Reading a nanobody interface on a Listeriaceae DUF4352 domain-containing protein

A loop tyrosine stood out on the target, a DUF4352 domain-containing protein from Listeriaceae, where it lay against a methionine and a proline of the starting nanobody. The surrounding site mixed hydrophobic side chains with polar and charged ones.

Target sequence: MKKLTKITNTAAILTCSALLLTGCGNTNDSSSQATKQTETKKQDQGDLNKMKTTKQLEITPTKVSNEVSPEENKKGNKIVKIHYKIKNTSDKDFTVAANDFIINIGENYYYMGSGINYADAIKPGATSEGDGYYEIPKDYNEFKLMYQPLSNKERAAWDIIVPQDKK

Starting nanobody: QLQLVESGGGLVQPGGSLRLSCAASGFTFSNSMMAWVRQPHGKGLEYIATINPSGSGTYYSDSVKGRFTISRDNAKNTLYLQMNSLKPEDTAMYYCARLYLENEELKPYKGQGTQVTVSS

Co-folded model of the target and the binder:
Amino acid sequence: MKKLTKITNTAAILTCSALLLTGCGNTNDSSSQATKQTETKKQDQGDLNKMKTTKQLEITPTKVSNEVSPEENKKGNKIVKIHYKIKNTSDKDFTVAANDFIINIGENYYYMGSGINYADAIKPGATSEGDGYYEIPKDYNEFKLMYQPLSNKERAAWDIIVPQDKK
Amino acid sequence: QLQLVESGGGLVQPGGSLRLSCAASGFTFSNSMMAWVRQPHGKGLEYIATINPSGSGTYYSDSVKGRFTISRDNAKNTLYLQMNSLKPEDTAMYYCARLYLENEELKPYKGQGTQVTVSS
């Protein structure tokens, strides 16, 4: 087994010096030179609402939320729902589905779970929206979302922070 | 040792049904994303169905959606494919696959396969 084991859920250094409100810094647990952020955990916005481009697509995860998930909670897990806005920038139909996205936390990976999961064959130039439901351990509110289809090499990733419920 | 042993293939007439099984051992089956992959003679691999570790999340290619059903029994370490309304173009070698990540790329580990032939 060649997989390395652990990355803790540690906030990374914010590198955008000019704009505090936009939060262009990422939580990058993949950088081992980035030591654990000192002292206070700043509320990073992560990559929610950031559009990323592949060869064929523009993909934006626009919202993330924890869902009521009693069966998963019995196993120590939860369902997170991610809303996607996806534009096909190519000249052919392009299929995207919620199961094309996976979640990475540390050395572990998590997959589409129970829910009304999105799938669409998006026409050239069109934009499509829908939800993906993913099963992760209940105590995590930060993760890497990866567009990782099996049928092609289109790739993108986002550092996601689930907004905390105030009440 | 990791093993995936497919069974249940055979010769069937168009419109018929088959149920494939895959016995898994040598890994924690209940933690693995699984797939069925097929390869028609002289052609490339086609991923036709995937299922998440709990069995609650499934996906099907357009070529089989509505006709095939993937399922799993984690207590028996077994993956299934129910194939209904079979067509001649479904003729292929069918592989059970464990999906795993290596260097952030999702890759299959396939079994030996079972042949399905749909012919009148």
């Amino acid at each position: 087994m060649k997989k390395l084991t652990k990355i803790t859920n540690t906030a990374a250094i914010l590198t955008c010096s000019a704009l505090l409100l936009t939060g262009c810094g990422n939580t990058n647990d993949s950088s081992s030179q980035a030591t654990k952020q000192t002292e206070t955990k700043k509320q990073d916005q992560g990559d929610l609402n950031k559009m990323k481009t592949t060869k064929q697509l523009e993909i934006t995860p626009t919202k993330v939320s924890n869902e009521v998930s009693p069966e998963e909670n019995k196993k120590g897990n939860k369902i997170v729902k991610i809303h996607y806005k996806i534009k096909n920038t190519s000249d052919k139909d392009f299929t995207v589905a919620a199961n094309d996205f996976i979640i990475n936390i540390g050395e572990n990976y998590y997959y589409m779970g129970s829910g009304i999961n999105y799938a669409d064959a998006i026409k050239p130039g069109a934009t499509s929206e829908g939800d993906g439901y993913y099963e992760i351990p209940k105590d995590y509110n930060e993760f890497k979302l990866m567009y990782q289809p099996l049928s092609n090499k289109e790739r993108a990733a986002w550092d996601i922070i689930v907004p905390q419920d105030k009440k | 040792q990791l093993q995936l042993v497919e069974s249940g293939g055979g010769l069937v007439q168009p419109g018929g049904s088959l149920r494939l099984s895959c016995a898994a051992s040598g890994f924690t089956f209940s933690n693995s994303m699984m797939a069925w992959v097929r390869q028609p003679h002289g052609k490339g691999l086609e991923y036709i169905a995937t299922i998440n570790p709990s069995g609650s999340g499934t996906y099907y290619s357009d070529s089989v959606k509505g006709r095939f059903t993937i399922s799993r029994d984690n207590a028996k370490n077994t993956l299934y494919l129910q194939m209904n309304s079979l067509k001649p173009e479904d003729t292929a070698m069918y592989y059970c696959a464990r999906l795993y990540l290596e260097n952030e790329e999702l890759k299959p580990y396939k079994g030996q396969g079972t042949q399905v032939t749909v012919s009148s």

Every structure and effect on binding described here was predicted by computer, not measured. Residues were numbered sequentially along each chain, without an antibody scheme, and each variant was compared with the parent sequence, meaning the best design up to that point.

1. Mutating Leu101 to Pro, in the binder's CDR3 loop, gave a predicted gain. Leucine had rested against target Ile102 and Tyr109, whereas proline kept only Tyr109. Meanwhile, binder Leu106 moved from target Leu150 to Ile102 and Tyr111. Proline restricts the backbone, so the benefit may have come from reshaping the loop. The mutation was carried forward.

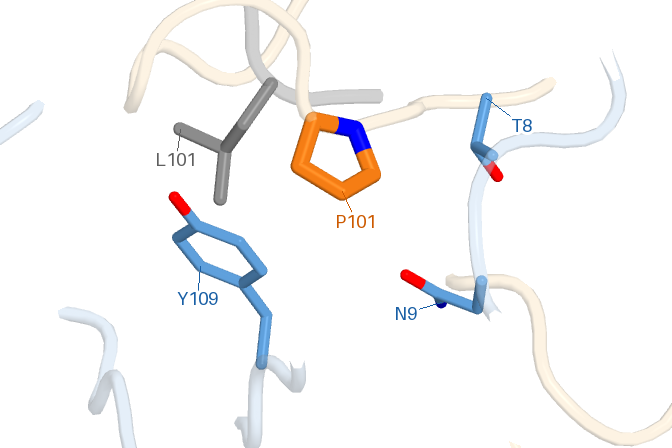
Leu101 to Pro near target Thr8, Asn9 and Tyr109, with the old side chain overlaid in gray, the new one in orange and target residues in blue. Here and below, any dashes link polar atoms that lie close in one sampled model; the text follows the consensus of the predictions, so the two can differ.

2. Ser54 to Lys, in the binder's CDR2 loop, ranked far worse. Serine had hydrogen-bonded to target Lys75 and Glu135, and the variant could not be placed reliably. Although lysine might pair with Glu135, its length and the like charge of Lys75 probably counted against it.

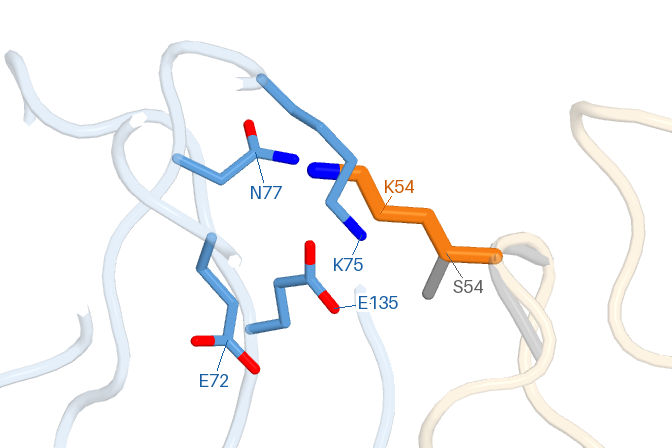
Ser54 to Lys, shown with target Glu72, Lys75 and Glu135.

3. Changing binder Tyr100 to Asn in CDR3 brought a large predicted loss. The tyrosine had made no stable contact with the target, yet without it the binding pose became uncertain. Contacts did not explain this; perhaps the ring supported the loop's own shape.

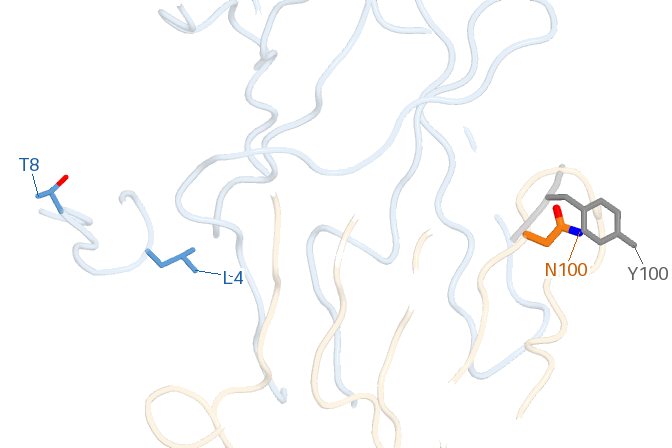
Tyr100 to Asn, with target Leu4 and Thr8.

4. The CDR2 variant Asn52 to Val ranked far worse. Asparagine had formed a hydrogen bond to the backbone of target Met112. Valine's branched, nonpolar side chain cannot make that bond, which may be why no convincing complex emerged.

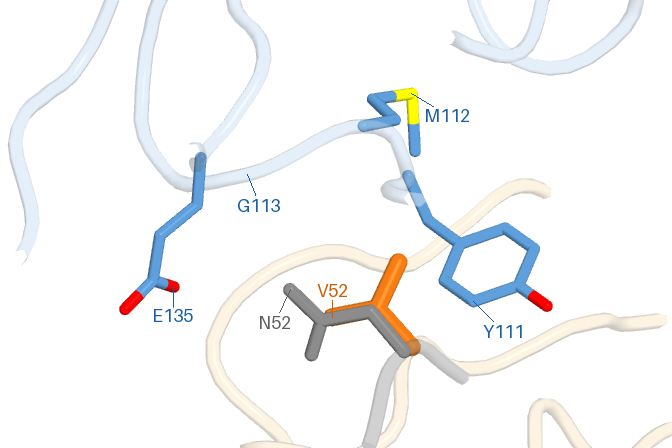
Asn52 to Val beside target Tyr111, Met112 and Gly113.

5. Next door in the binder, Pro53 to Phe produced a large predicted loss. Proline had nestled against Tyr111, the target's loop tyrosine, and the variant had no dependable pose. Two aromatic rings can pack well, but this turn probably needed proline's compactness or rigidity.

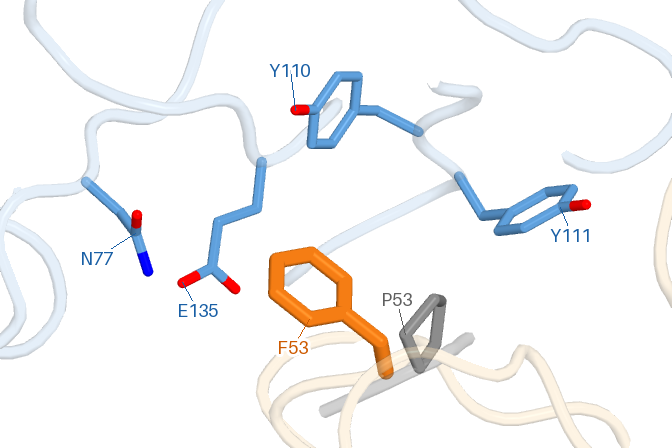
Pro53 to Phe, with target Tyr110, Tyr111 and Glu135.

6. Mutating the binder's own Tyr109 to Ile, at the end of CDR3, ranked far worse. Neither side chain touched the target consistently, but the nanobody shifted its position. An indirect effect on the base of the loop was plausible, though the contacts offered no explanation.

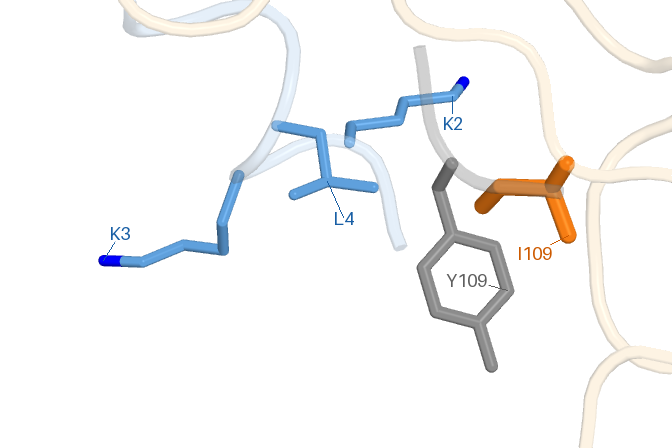
Binder Tyr109 to Ile, with target Lys2, Lys3 and Leu4.

7. Thr58 to Leu, at the edge of CDR2, led to a large predicted loss. Threonine had only grazed target Met112, yet the leucine variant lacked a trustworthy placement. So faint a contact hardly accounted for the result, and threonine may instead have helped to hold the local backbone.

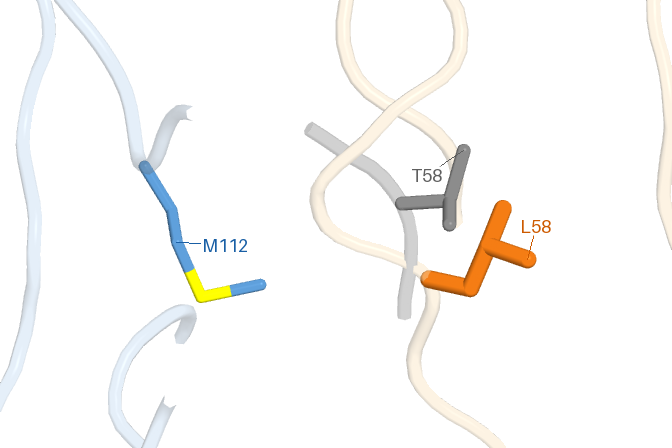
Thr58 to Leu beside target Met112.

8. With Glu104 to Asp in CDR3, the design ranked better. Aspartate preserved the salt bridge to target Lys144 and the backbone hydrogen bond to Gln148, while adding a hydrogen bond to target Tyr109 and packing against Met146. Binder Leu106 also left target Tyr111 and regained Leu150. The same charge on a side chain one carbon shorter apparently let the loop fit more closely. This variant, carrying Pro101 and Asp104, became the parent sequence.

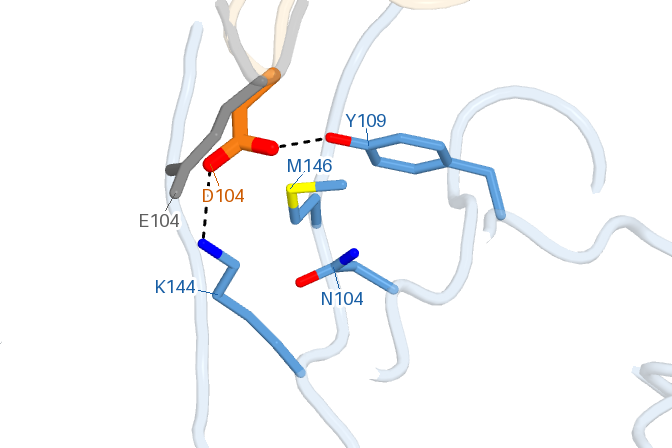
Glu104 to Asp among target Tyr109, Lys144 and Met146.

9. A predicted gain followed from mutating binder Pro101 to Phe. Where proline had reached only target Tyr109, the phenyl ring spanned Ile102, Tyr109, Met146 and Gln148. Binder Glu105 gained a hydrogen bond to target Gln148, and binder Leu106 exchanged its backbone hydrogen bond to that residue for packing. Binder Asp104 gave up its contact with target Met146. A broad ring seemed well suited to this largely hydrophobic patch, and Phe101 joined Asp104 in the parent sequence.

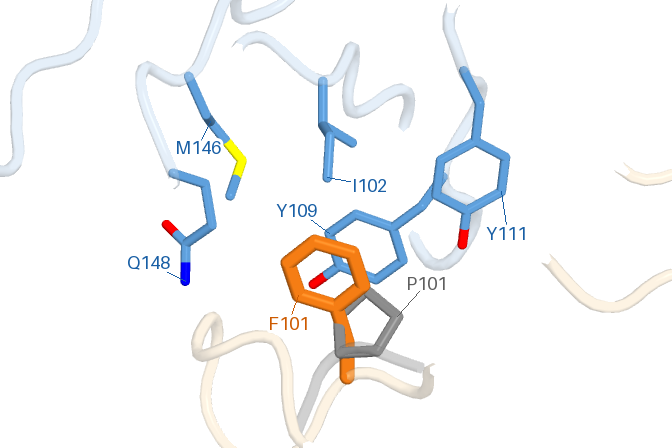
Pro101 to Phe, with target Ile102, Tyr109, Met146 and Gln148.

10. Returning binder Phe101 to Leu, the starting residue, ranked worse. Leucine held on to target Ile102 and Tyr109 but missed Met146 and Gln148, and the neighboring changes that had accompanied phenylalanine were reversed. With Asp104 present in both designs, the comparison suggested that the ring's wider reach mattered beyond simply being hydrophobic. Phe101 stayed.

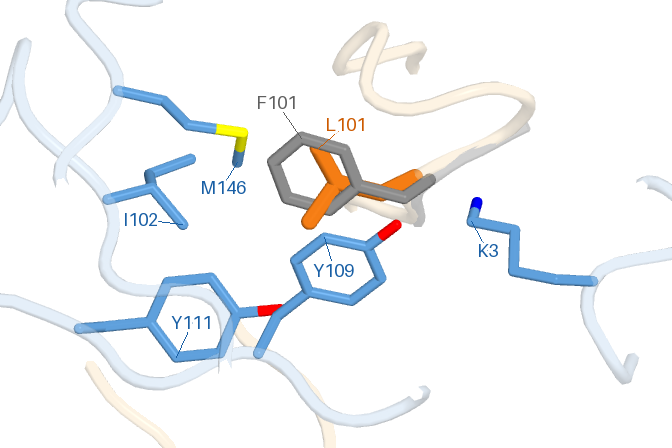
Phe101 to Leu, with target Ile102, Tyr109 and Met146.

11. In CDR2, Asn52 to Trp caused a large predicted loss. The parent's hydrogen bond to the target Met112 backbone gave way to a complex with no well-defined arrangement. The bulky indole probably could not reproduce the close approach of a small amide.

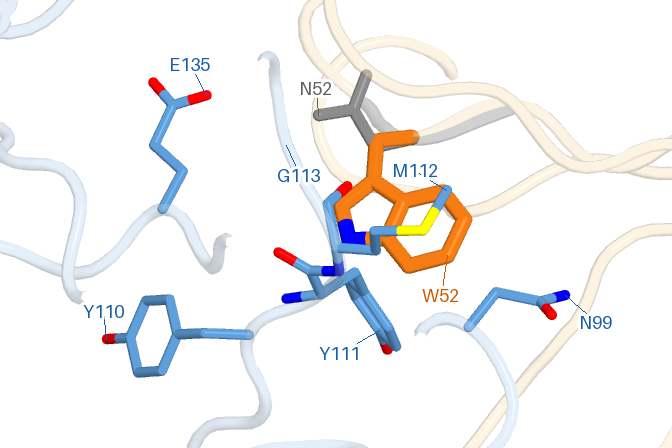
Asn52 to Trp, shown with target Tyr111, Met112 and Gly113.

12. Asn52 to Lys, at the same binder position, ranked far worse. Again, no reliable pose replaced the one hydrogen-bonded to target Met112. Lysine can donate hydrogen bonds, but it is long and charged. Taken together, valine, tryptophan and lysine suggested that this position depended on both the size and the bonding geometry of asparagine.

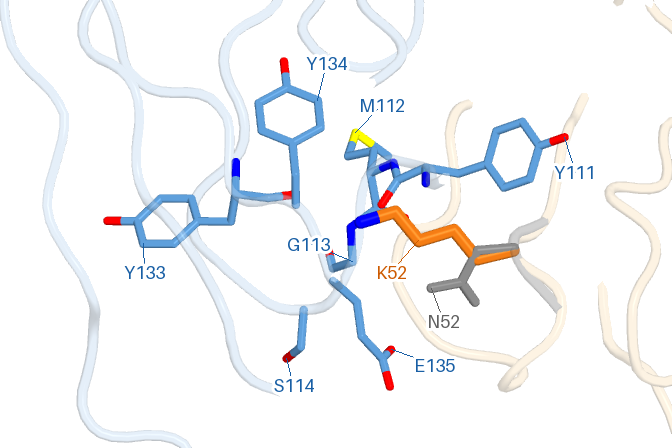
Asn52 to Lys, with target Met112, Gly113 and Glu135.

13. Just past CDR2, binder Tyr59 to Arg gave a large predicted loss. Tyrosine had lain against target Ala97 and Asn99; arginine instead formed a salt bridge with Asp100 and touched Leu150 in a shifted pose. Binder Thr50 also picked up target Leu150, but binder Ser54 lost its bond to target Glu135, and binder Leu106 left target Gln148. The new charge pair apparently did not repay the disruption.

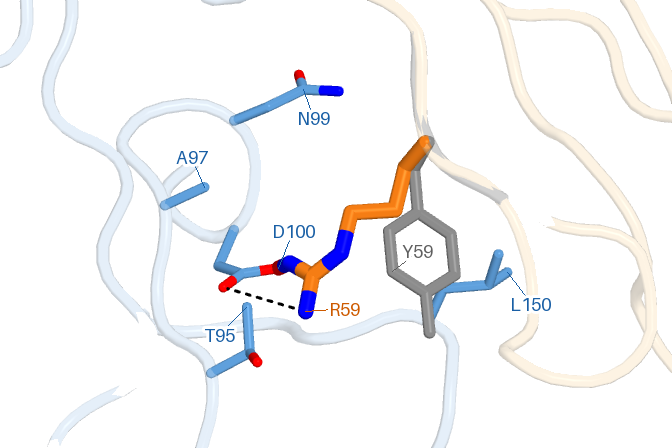
Tyr59 to Arg among target Ala97, Asn99, Asp100 and Leu150.

14. Asp104 to Val in CDR3 left the ranking about the same. Valine only brushed target Tyr109, Met146 and Gln148, without the hydrogen bonds that Asp104 had made to Tyr109 and Gln148. Those bonds and the negative charge therefore seemed dispensable, at least alongside Phe101, and aspartate's earlier advantage over glutamate may have owed more to its shortness. The parent sequence kept Asp104.

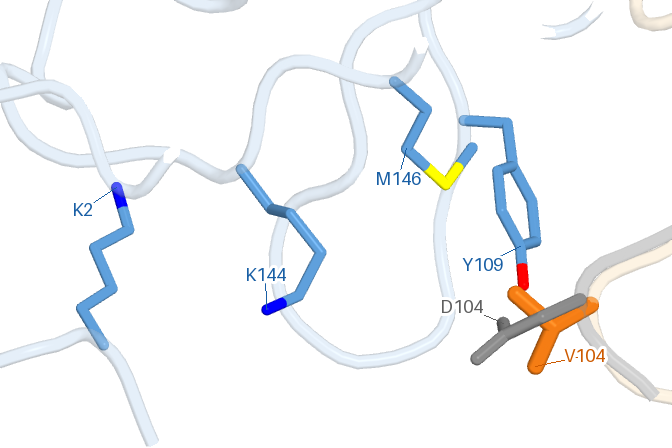
Asp104 to Val, with target Tyr109, Lys144 and Met146.

15. Neither a clear predicted gain nor a loss came from Ser56 to Asn in CDR2. Serine had made only glancing contact with target Glu72, Gly113, Ser114 and Glu135. Asparagine hydrogen-bonded to both glutamates and leaned on Ser114. Polar groups must shed water to bond with each other, a cost that may have offset the new contacts. Ser56 was retained.

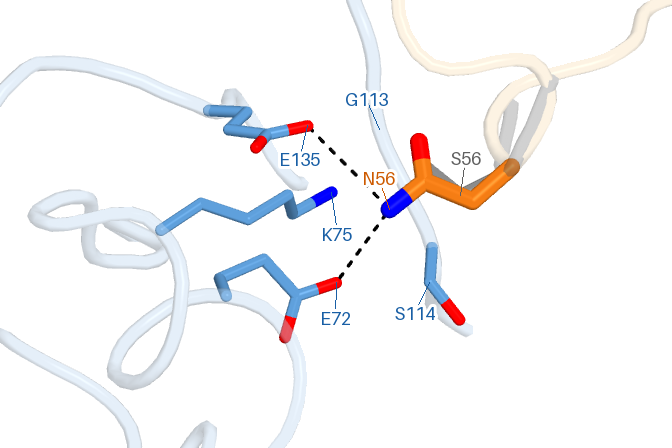
Ser56 to Asn near target Glu72, Ser114 and Glu135.

16. The adjacent binder mutation, Gly57 to Gln, ranked far worse. Glycine had skimmed target Met112, Gly113 and Ser114, whereas glutamine pressed against all three and hydrogen-bonded to Ser114 and Asn117. However, binder Ser54 and Glu105 lost their respective hydrogen bonds to target Glu135 and Gln148. Making room for a side chain here may have strained the loop and disturbed the wider fit.

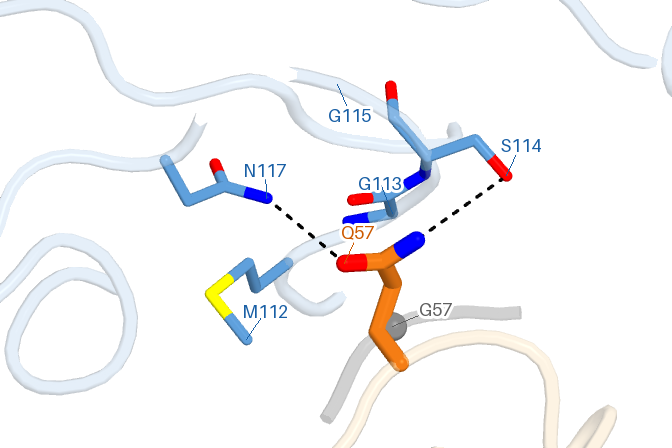
Gly57 to Gln, with target Met112, Gly113, Ser114 and Asn117.

17. Changing binder Tyr59 to Val resulted in a large predicted loss. Valine still touched target Asn99 and added Met112, but it lost Ala97, and binder Leu106 came away from target Gln148. Since both a long charged residue and a small hydrophobic one fared poorly here, tyrosine's flat ring probably helped to seat the nanobody. Tyr59 remained.

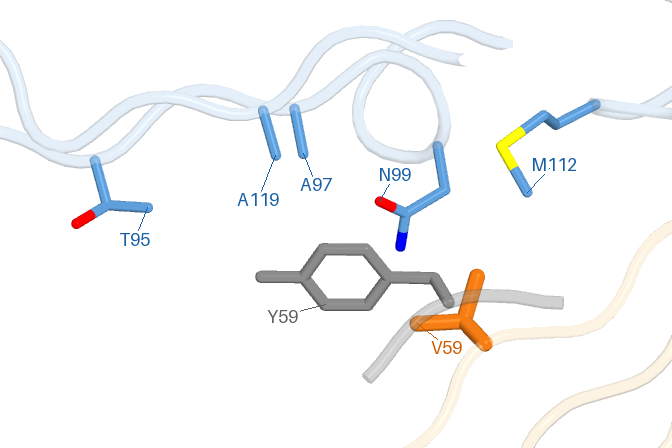
Tyr59 to Val beside target Ala97, Asn99 and Met112.

The best design overall was variant 9, which differed from the start by Leu101 to Phe and Glu104 to Asp. It ranked far better than the starting nanobody, and its interface was predicted with confidence.

Final nanobody: QLQLVESGGGLVQPGGSLRLSCAASGFTFSNSMMAWVRQPHGKGLEYIATINPSGSGTYYSDSVKGRFTISRDNAKNTLYLQMNSLKPEDTAMYYCARLYFENDELKPYKGQGTQVTVSS

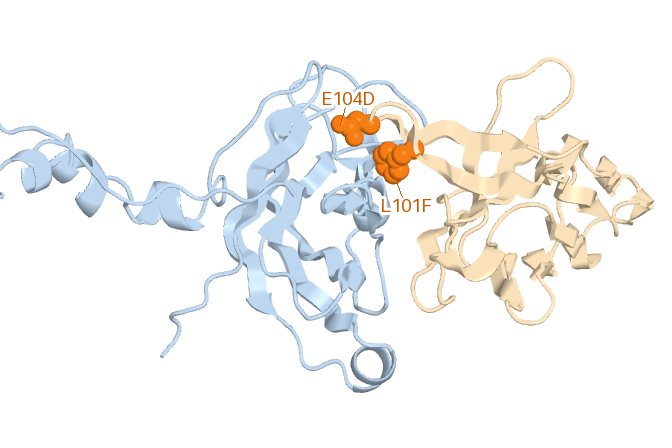
The whole final complex, with the target in pale blue, the binder in pale orange and the changed side chains, Phe101 and Asp104, as orange spheres.

On this target, the predictions favored a broad aromatic side chain at binder position 101, covering target Ile102, Tyr109, Met146 and Gln148. They preferred a short residue at binder position 104, where aspartate outranked glutamate and valine did about as well as aspartate. Around these, binder Glu105 paired with target Arg155 and Gln148, while binder Tyr47, Leu99 and Leu106 gathered on target Leu150. Binder Met33 met target Tyr111, and binder Thr50 bonded to target Asn99. None of these supporting positions was tested by mutation.

In and around CDR2, the predictions favored keeping the binder's original residues: Asn52 for the target Met112 backbone, compact Pro53 against target Tyr111, small polar Ser54 for target Glu135, and Tyr59 over target Ala97 and Asn99. Binder position 56 accepted either serine or asparagine. The changes to avoid were added bulk or positive charge at the close-fitting positions, loss of the Asn52 amide or Tyr59 ring, and casual replacement of binder Gly57, Thr58, Tyr100 or Tyr109, where mutations brought large predicted losses even though the original residues had little or no steady contact with the target.